Mutations in a minibinder designed against chemotaxis protein CheY from Bacteroidota

Target sequence: MKSKHLLIVDDEPAILKLLQFILSKDYTVTLKNNGLEAVLWLEEGNKPDLIILDINMPYFNGQEFFKSLKVSGLFQEIPVIILTGHTDIDQLKADLQFPVAAIIPKPFNPSILQNAVKSFARSRSEIF

Starting binder sequence: MSERTVEELSEAMLELIDEAMEVFDEAEEEGDFDFEDDEEMQSLFEQLWELQEEWFAARAREAQ

Computed backbone of the complex, before any changes:
Amino acid sequence: MKSKHLLIVDDEPAILKLLQFILSKDYTVTLKNNGLEAVLWLEEGNKPDLIILDINMPYFNGQEFFKSLKVSGLFQEIPVIILTGHTDIDQLKADLQFPVAAIIPKPFNPSILQNAVKSFARSRSEIF
Amino acid sequence: MSERTVEELSEAMLELIDEAMEVFDEAEEEGDFDFEDDEEMQSLFEQLWELQEEWFAARAREAQ
């Protein structure tokens, strides 16, 4: 009955608009265009069902943000899908030190992203 | 050497997304829209892919 809530964090307006376009029909979507606003939104007591995070935002350490989520008692179980531009995927996985739901390179195929979101938002909450 | 800036590429991507939204809005009236089956939508997503590649190259140049 109630749609799942996605937090999307990316500094590029076109990426935010694209993700809103492809996801808002099925999900409640909150967009943040920088890491500080995402942190503030979470600190206000908001808890999304899944986070899509651009690891390579300027002026913000996306890897440290990811790690802080995973050591938090409030947020550690929220699946995180990472969007990344130029990171060696295997090296990024090693550097993150915690499991990530998916790592999707930029440029990305919208259908692949939609399927990843469906997989991780559904399987966490929808098992009978 | 007519390389586009990060800002110019961002605007080009926004315009393509507006076009994709128009294609989606027309198809949504029929109900069962599937992005993967719509040739016009797939063409727009391919153009978005190319713009994203160009955008990352521009961002790297501007970061020096």

All structures and effects described here were predicted by computation and assessed at the binding interface; none was measured.

1. Phe45→Tyr altered a residue in the binder's second helix that packed against target Pro110. Predicted affinity decreased, and the starting design remained the running best. The tyrosine lay against target Pro107 and Phe108 instead, while binder Ala20 and Phe35 lost contact with target Phe21. The added hydroxyl may have been a poor match for this nonpolar surface.

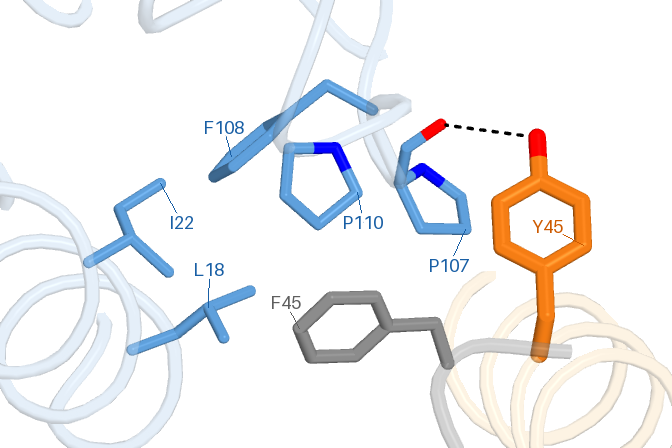
Phe45→Tyr with target Leu18, Ile22, Pro107, Phe108 and Pro110, showing the old side chain in gray, the new one in orange and target residues in blue. Only one of the repeated predictions is pictured each time, with dashes for its possible hydrogen bonds; the text goes by what most predictions agree on, which may be fewer bonds.

2. Glu28→Arg reversed the charge of a residue in the binder's first helix that only grazed target Lys25. The mutant underperformed in silico and was set aside. The arginine rested against that lysine, bringing two positive charges together, and their repulsion was the likely cost.

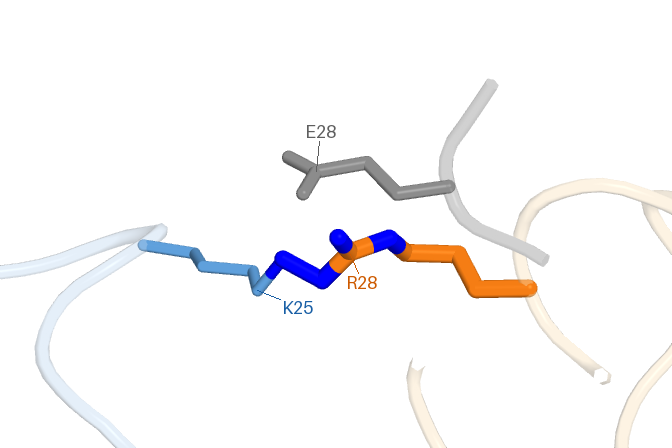
Glu28→Arg beside target Lys25.

3. Phe45→Arg replaced the binder ring that lay on target Pro110. The mutation was predicted to be severely damaging and was not kept. The binder could no longer be placed reliably on the target, plausibly because a charged group is costly to bury on a hydrophobic patch.

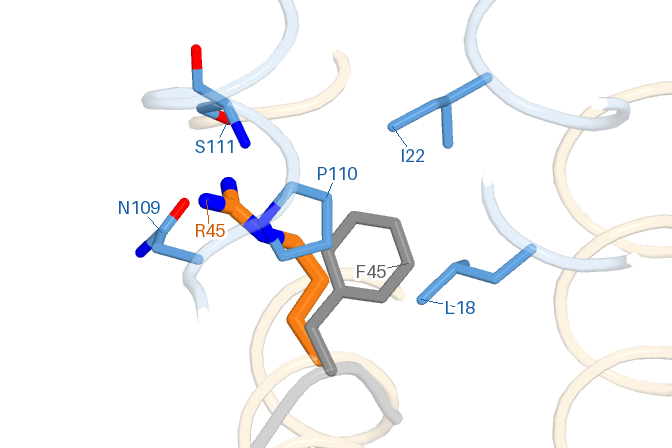
Phe45→Arg overlaid on the earlier design's pose, with target Leu18, Ile22, Pro110 and Ser111.

4. Asp18→Gln, Phe56→Asn and Arg59→Asn were combined. Binder Asp18 and Arg59 had formed salt bridges with target Lys17 and Asp11, respectively, and Phe56 had packed against target Gly85 and Lys106. Predicted binding was greatly reduced, leaving the running best unchanged. No dependable binding mode emerged. Neutral amides cannot form salt bridges, which may explain the loss, although the mutations were not separated.

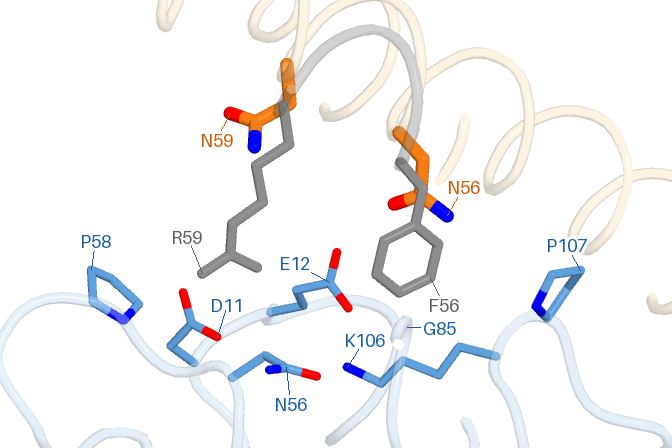
Arg59→Asn and Phe56→Asn with target Asp11, Glu12, Gly85 and Lys106.

5. Asp18→Glu lengthened the binder's salt-bridge partner for target Lys17 by one methylene group. Predicted affinity decreased, and the aspartate was retained. The glutamate made no stable contact with the target, and binder Met13 lost its packing on target Glu12. Since the charge was preserved, this ion pair appeared to depend on side-chain length as well.

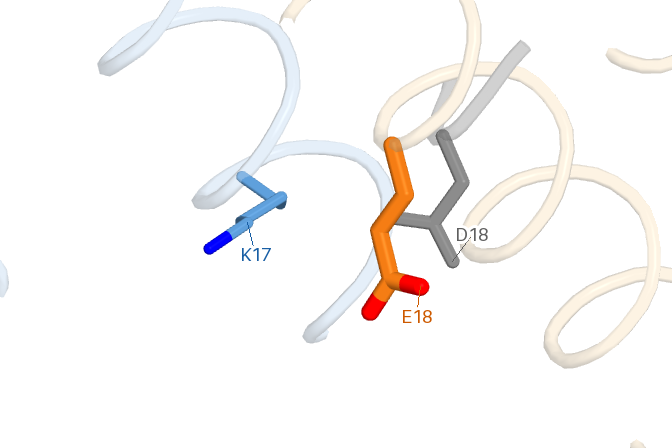
Asp18→Glu beside target Lys17.

6. The next mutant carried Glu28→Trp, Phe45→Tyr and Arg59→Lys. The original residues had, in that order, brushed target Lys25, packed on target Pro110 and paired with target Asp11. It underperformed the running best by a wide margin in silico. Its position on the target was uncertain, so contacts offered no explanation. Tyr45 had been unfavorable alone, and the larger drop here suggested a further cost from one or both of the other mutations.

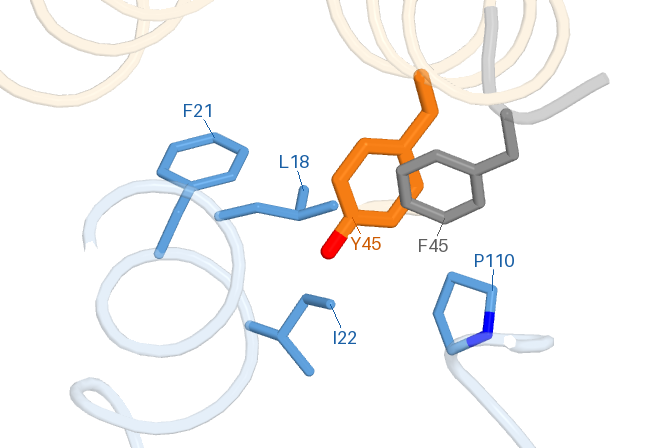
Phe45→Tyr with target Leu18, Phe21, Ile22 and Pro110.

7. Met41→Tyr, Leu48→Tyr and Arg59→Lys all fell in the binder's second helix, where Met41 had lightly touched target Phe21, Leu48 had packed on target Leu18 and Arg59 had bridged to target Asp11. The combination was predicted to be damaging and was dropped. The complex could not be modelled with confidence. The tyrosines may have crowded the interface, or lysine may have paired less well than arginine, but neither idea was tested alone.

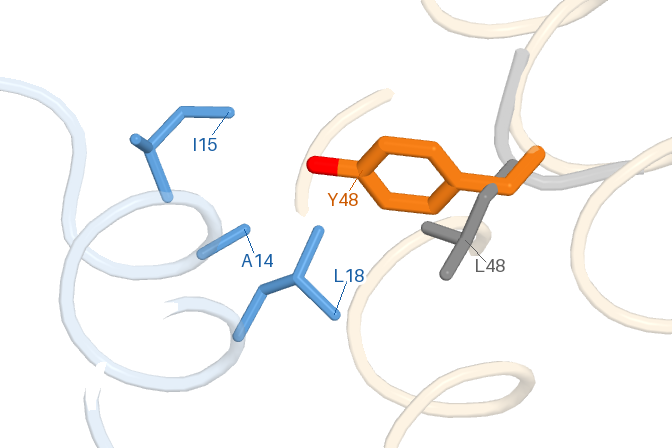
Leu48→Tyr overlaid on the earlier design's pose, with target Ala14, Ile15 and Leu18.

8. Leu48→Ile exchanged the binder residue lying on target Leu18 for its isomer. Predicted binding was reduced, so the starting design was still the running best. Isoleucine touched the same target residue, and the contacts did not account for the difference. Branching closer to the backbone, which suits a helix less well, was one possible cause.

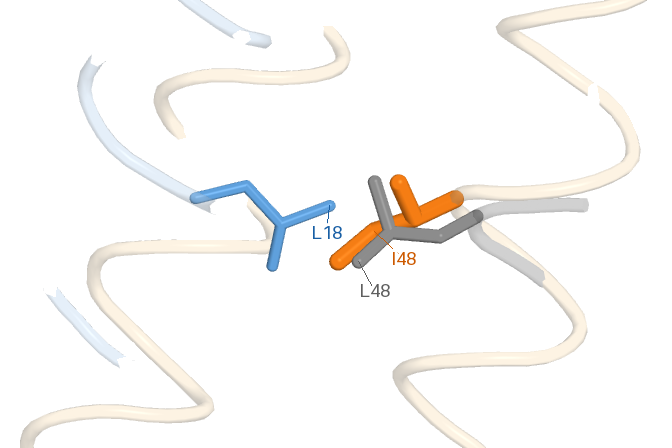
Leu48→Ile beside target Leu18.

9. Phe56→Gln replaced a ring late in the binder's second helix that had packed against target Gly85 and Lys106. This mutant outperformed the starting design in silico and became the running best. The glutamine gave up the glycine contact but still lay against target Lys106 and formed a hydrogen bond to its backbone. An amide probably suited this loop because it could satisfy a main-chain polar group that a phenyl ring could only cover.

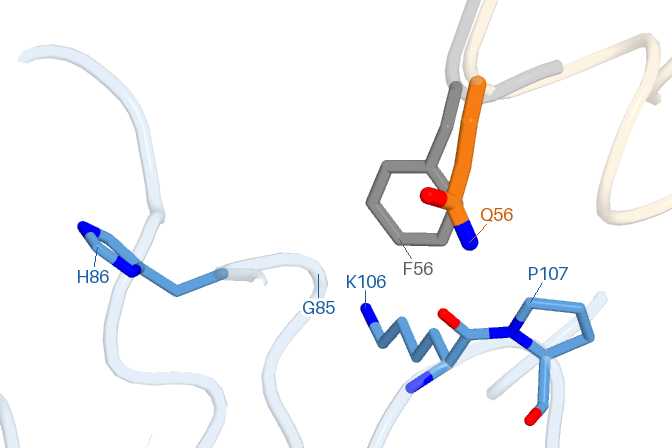
Phe56→Gln with target Gly85, His86, Lys106 and Pro107.

10. Ala20→Ile, Met41→Trp and Trp49→Ile were introduced together. In the running best, binder Ala20 and Met41 both packed on target Phe21, and Trp49 covered target Pro107 and Phe108. Predicted affinity decreased sharply, and the mutant was discarded. Ile20 only skimmed target Leu18, Trp41 lay on target Pro110, and Ile49 kept Pro107 but not Phe108. Binder Phe35 also left target Phe21, and binder Gln52 lost a hydrogen bond to the backbone of target Phe108. Extra bulk near target Phe21 and less of it at position 49 may jointly have shifted the binder.

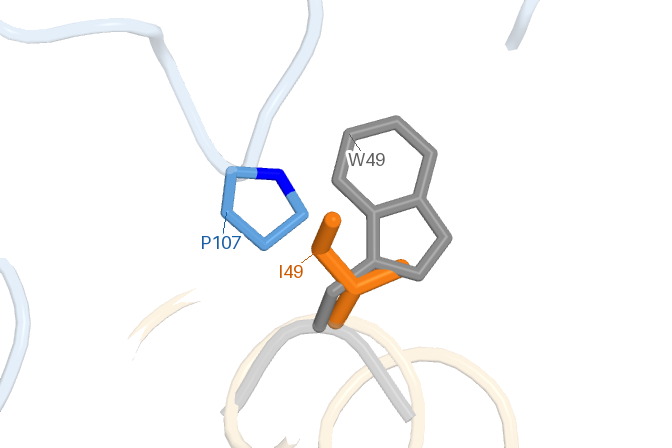
Trp49→Ile beside target Pro107, with the old binder overlaid on the new pose.

11. Glu28→Leu, Phe35→Tyr and Gln52→Tyr came next. Binder Glu28 had no stable target contact, Phe35 in the loop between the helices packed on target Phe21 and Gln114, and Gln52 touched target Pro107 and hydrogen-bonded to the backbone of target Phe108. Predicted binding was reduced, and none of the mutations was kept. Leu28 made no lasting contact, and Tyr35 moved to target Pro110. Tyr52 reached target Glu12, Ile15 and Lys106, hydrogen-bonding to the lysine. These new contacts apparently did not compensate for those lost at target Phe21 and Phe108.

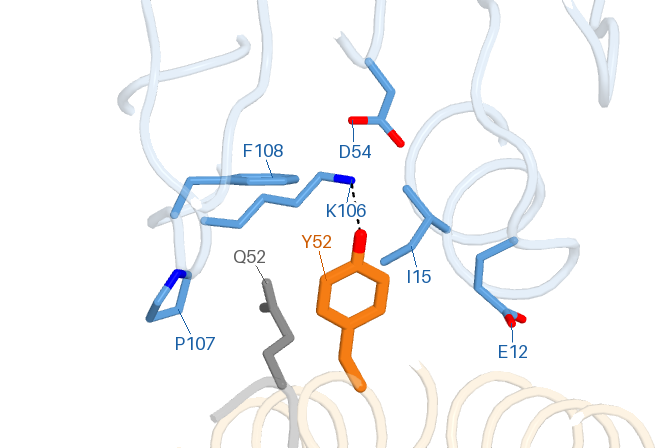
Gln52→Tyr with target Glu12, Ile15, Lys106, Pro107 and Phe108.

12. Phe35→Met, Glu36→Asn and Trp49→Phe altered the binder's loop and second helix. The old residues had packed, respectively, on target Phe21 and Gln114, on target Ser111, and on target Pro107 and Phe108. The set was predicted to be advantageous and was carried forward as the running best. Met35 stayed on target Phe21, Asn36 kept target Ser111 and added a hydrogen bond to target Gln114, and Phe49 preserved both contacts of the tryptophan. The new hydrogen bond, gained with little loss of packing, was a plausible contributor, though no mutation could be credited individually.

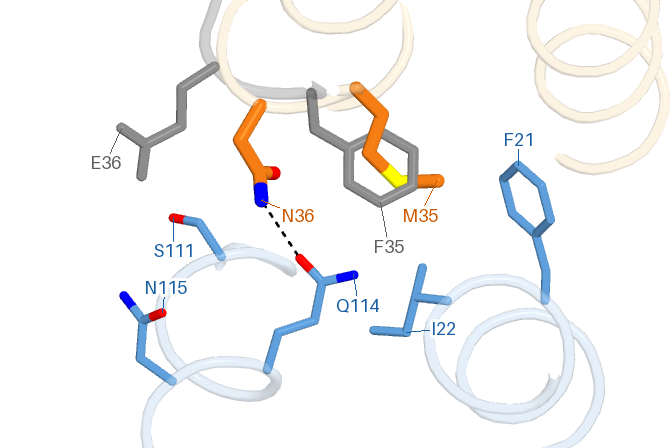
Phe35→Met and Glu36→Asn with target Phe21, Ile22, Ser111 and Gln114.

13. Asn36→Ser, Phe45→Glu and Gln52→Lys were applied together. Binder Asn36 had hydrogen-bonded to target Gln114, Phe45 had packed on target Phe21 and Pro110, and Gln52 had engaged target Pro107 and Phe108, including the backbone of the latter. The mutant was predicted to be highly damaging and was not pursued. No reliable pose was found. A charge at position 45 was again a likely burden, as in mutant 3, and the other mutations may have cost hydrogen bonds.

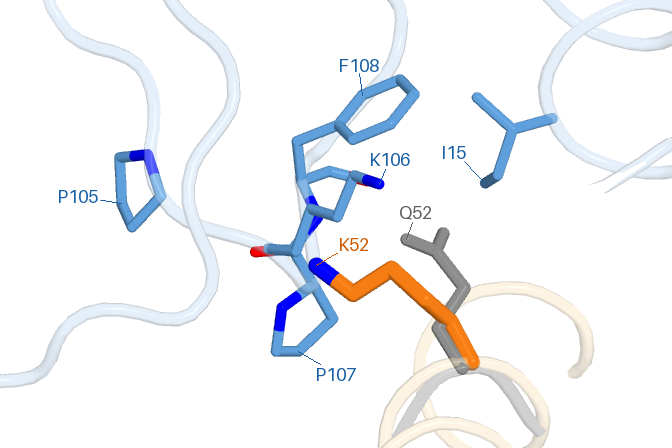
Gln52→Lys overlaid on the earlier design's pose, with target Ile15, Lys106, Pro107 and Phe108.

14. Met35→Ser, Asn36→Tyr and Arg59→Asp replaced the binder residues that contacted target Phe21, target Ser111 and Gln114, and target Asp11, respectively. Predicted affinity decreased steeply, and the running best stood. None of the new residues held a stable contact, and binder Phe45 exchanged target Phe21 for Ile22. Serine was probably too small to reach the target's ring, while an aspartate would be expected to repel target Asp11; their separate shares were unknown.

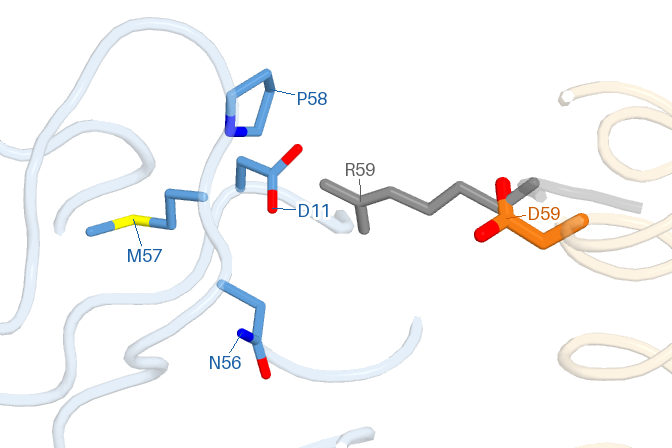
Arg59→Asp with target Asp11, Asn56, Met57 and Pro58.

15. Leu14→Phe, Glu53→Ala and Trp55→Leu spanned both binder helices. Leu14 had packed on target Ala14 and Lys17, Glu53 had touched target Pro107, and Trp55 had both packed on and hydrogen-bonded to target Glu12. Predicted binding was improved, making this the new running best. Phe14 extended its coverage to target Pro13, Ala53 stayed on target Pro107, and Leu55 kept the packing without the hydrogen bond. Binder Arg59 now formed salt bridges with target Glu12 as well as Asp11. The broader ring may have helped, and the smaller leucine may have given the arginine access to Glu12, but these effects were not isolated.

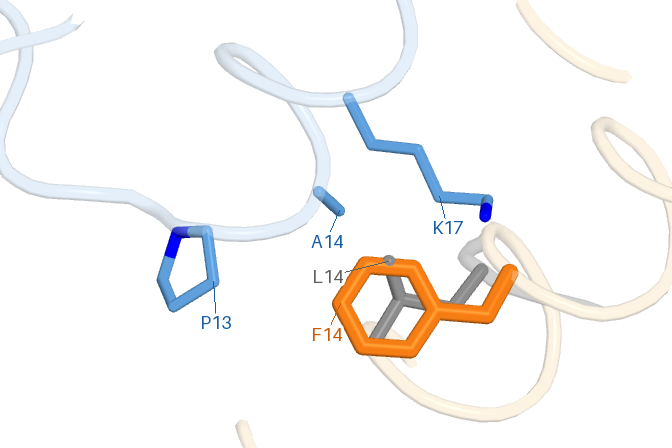
Leu14→Phe with target Pro13, Ala14 and Lys17.

16. Glu11→Gln, Glu29→Ala and Phe45→Tyr changed two binder glutamates without stable target contacts, along with the ring that now packed on target Phe21, Ile22 and Pro110. The mutant underperformed in silico and was not adopted. Gln11 and Ala29 likewise made no stable contacts, Tyr45 lost target Ile22, and binder Asn36 lost its hydrogen bond to target Gln114. Given mutant 1, the tyrosine was the most likely cause.

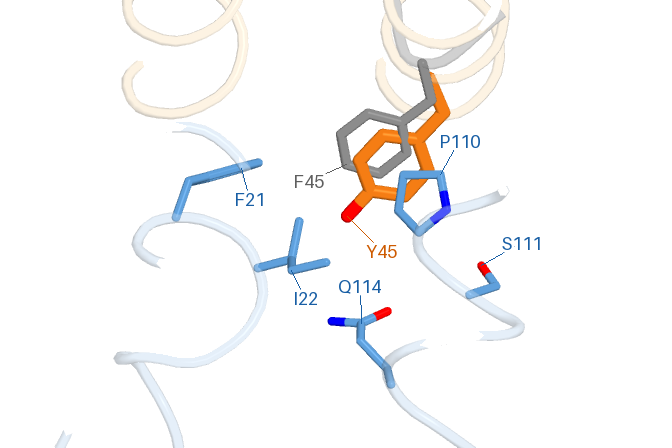
Phe45→Tyr with target Phe21, Ile22, Pro110 and Gln114.

17. Phe14→Trp, Met21→Tyr and Phe45→Tyr enlarged three binder side chains. Phe14 had covered target Pro13, Ala14 and Lys17, Met21 had lain on target Phe21, and Phe45 had touched target Phe21, Ile22 and Pro110. Predicted affinity decreased, and the running best was retained. Tyr21 kept its contact, but Trp14 lost target Pro13 and Tyr45 again lost target Ile22. Binder Asn36 switched its hydrogen bond from target Gln114 to Ser111, and binder Gln56 lost its bond to the target backbone. The larger rings may together have disturbed the fit.

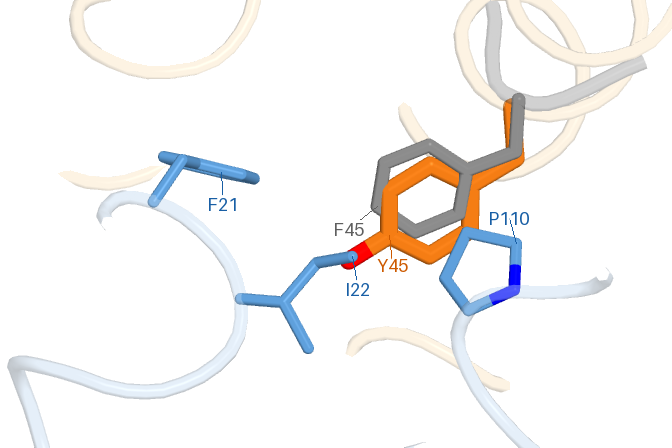
Phe45→Tyr with target Phe21, Ile22 and Pro110.

18. Met35→Gln, Phe49→Thr and Gln52→Leu were combined. Binder Met35 had packed on target Phe21, and Phe49 and Gln52 on target Pro107 and Phe108; Gln52 had also touched target Ile15 and hydrogen-bonded to the Phe108 backbone. Predicted binding was much reduced, and the mutant was rejected. Its placement on the target was unresolved. Threonine offers far less nonpolar surface than phenylalanine and a leucine side chain cannot hydrogen-bond, so the hold on this target loop was probably weakened.

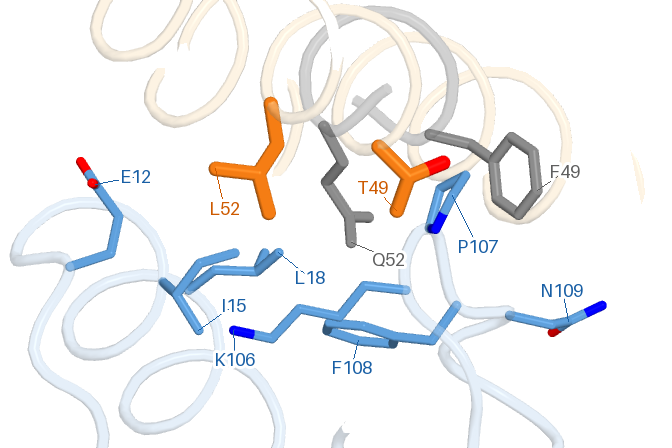
Gln52→Leu and Phe49→Thr with target Ile15, Leu18, Pro107 and Phe108.

Mutant 15 was the best design overall, carrying Leu14→Phe, Phe35→Met, Glu36→Asn, Trp49→Phe, Glu53→Ala, Trp55→Leu and Phe56→Gln. It far outperformed the starting design in silico, and its interface was predicted with confidence.

Final binder sequence: MSERTVEELSEAMFELIDEAMEVFDEAEEEGDFDMNDDEEMQSLFEQLFELQAELQAARAREAQ

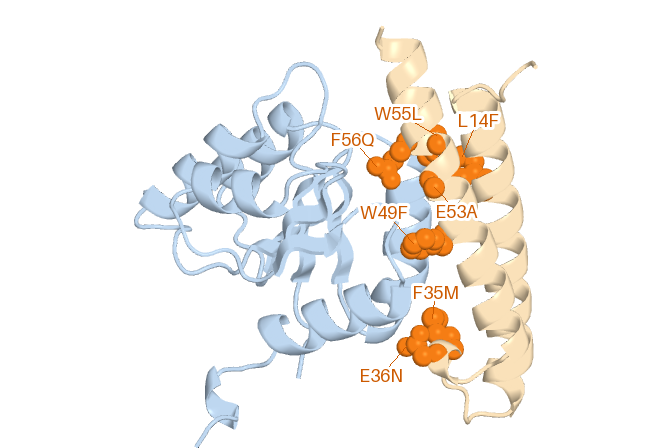
The final complex, with the target in pale blue, the binder in pale orange and side chains that differ from the start as orange spheres.

The predictions favored a nonpolar center on this target. Target Phe21 was surrounded by binder Ala20, Met21, Phe24, Met35, Met41 and Phe45, the last also reaching target Ile22 and Pro110. Phenylalanine was preferred at position 45 over tyrosine or a charged residue, and leucine over isoleucine at 48. The best designs kept an aromatic ring at 49 for target Pro107 and Phe108, and the final one placed phenylalanine at 14 over target Pro13, Ala14 and Lys17.

Around this center, the predictions favored amides and complementary charges. Binder Gln52 and Gln56 bonded to the target backbone at Phe108 and Lys106, Asn36 to target Gln114, Asp18 to target Lys17, and Arg59 to target Asp11 and Glu12. Among these, only Gln56 and Asp18 were supported by single mutations; the evidence for the others, and for positions 14 and 49, came from combinations. The predictions argued against polar or charged groups at position 45, a longer acid at 18, a positive charge facing target Lys25, and combinations that removed Arg59 or added bulk around target Phe21.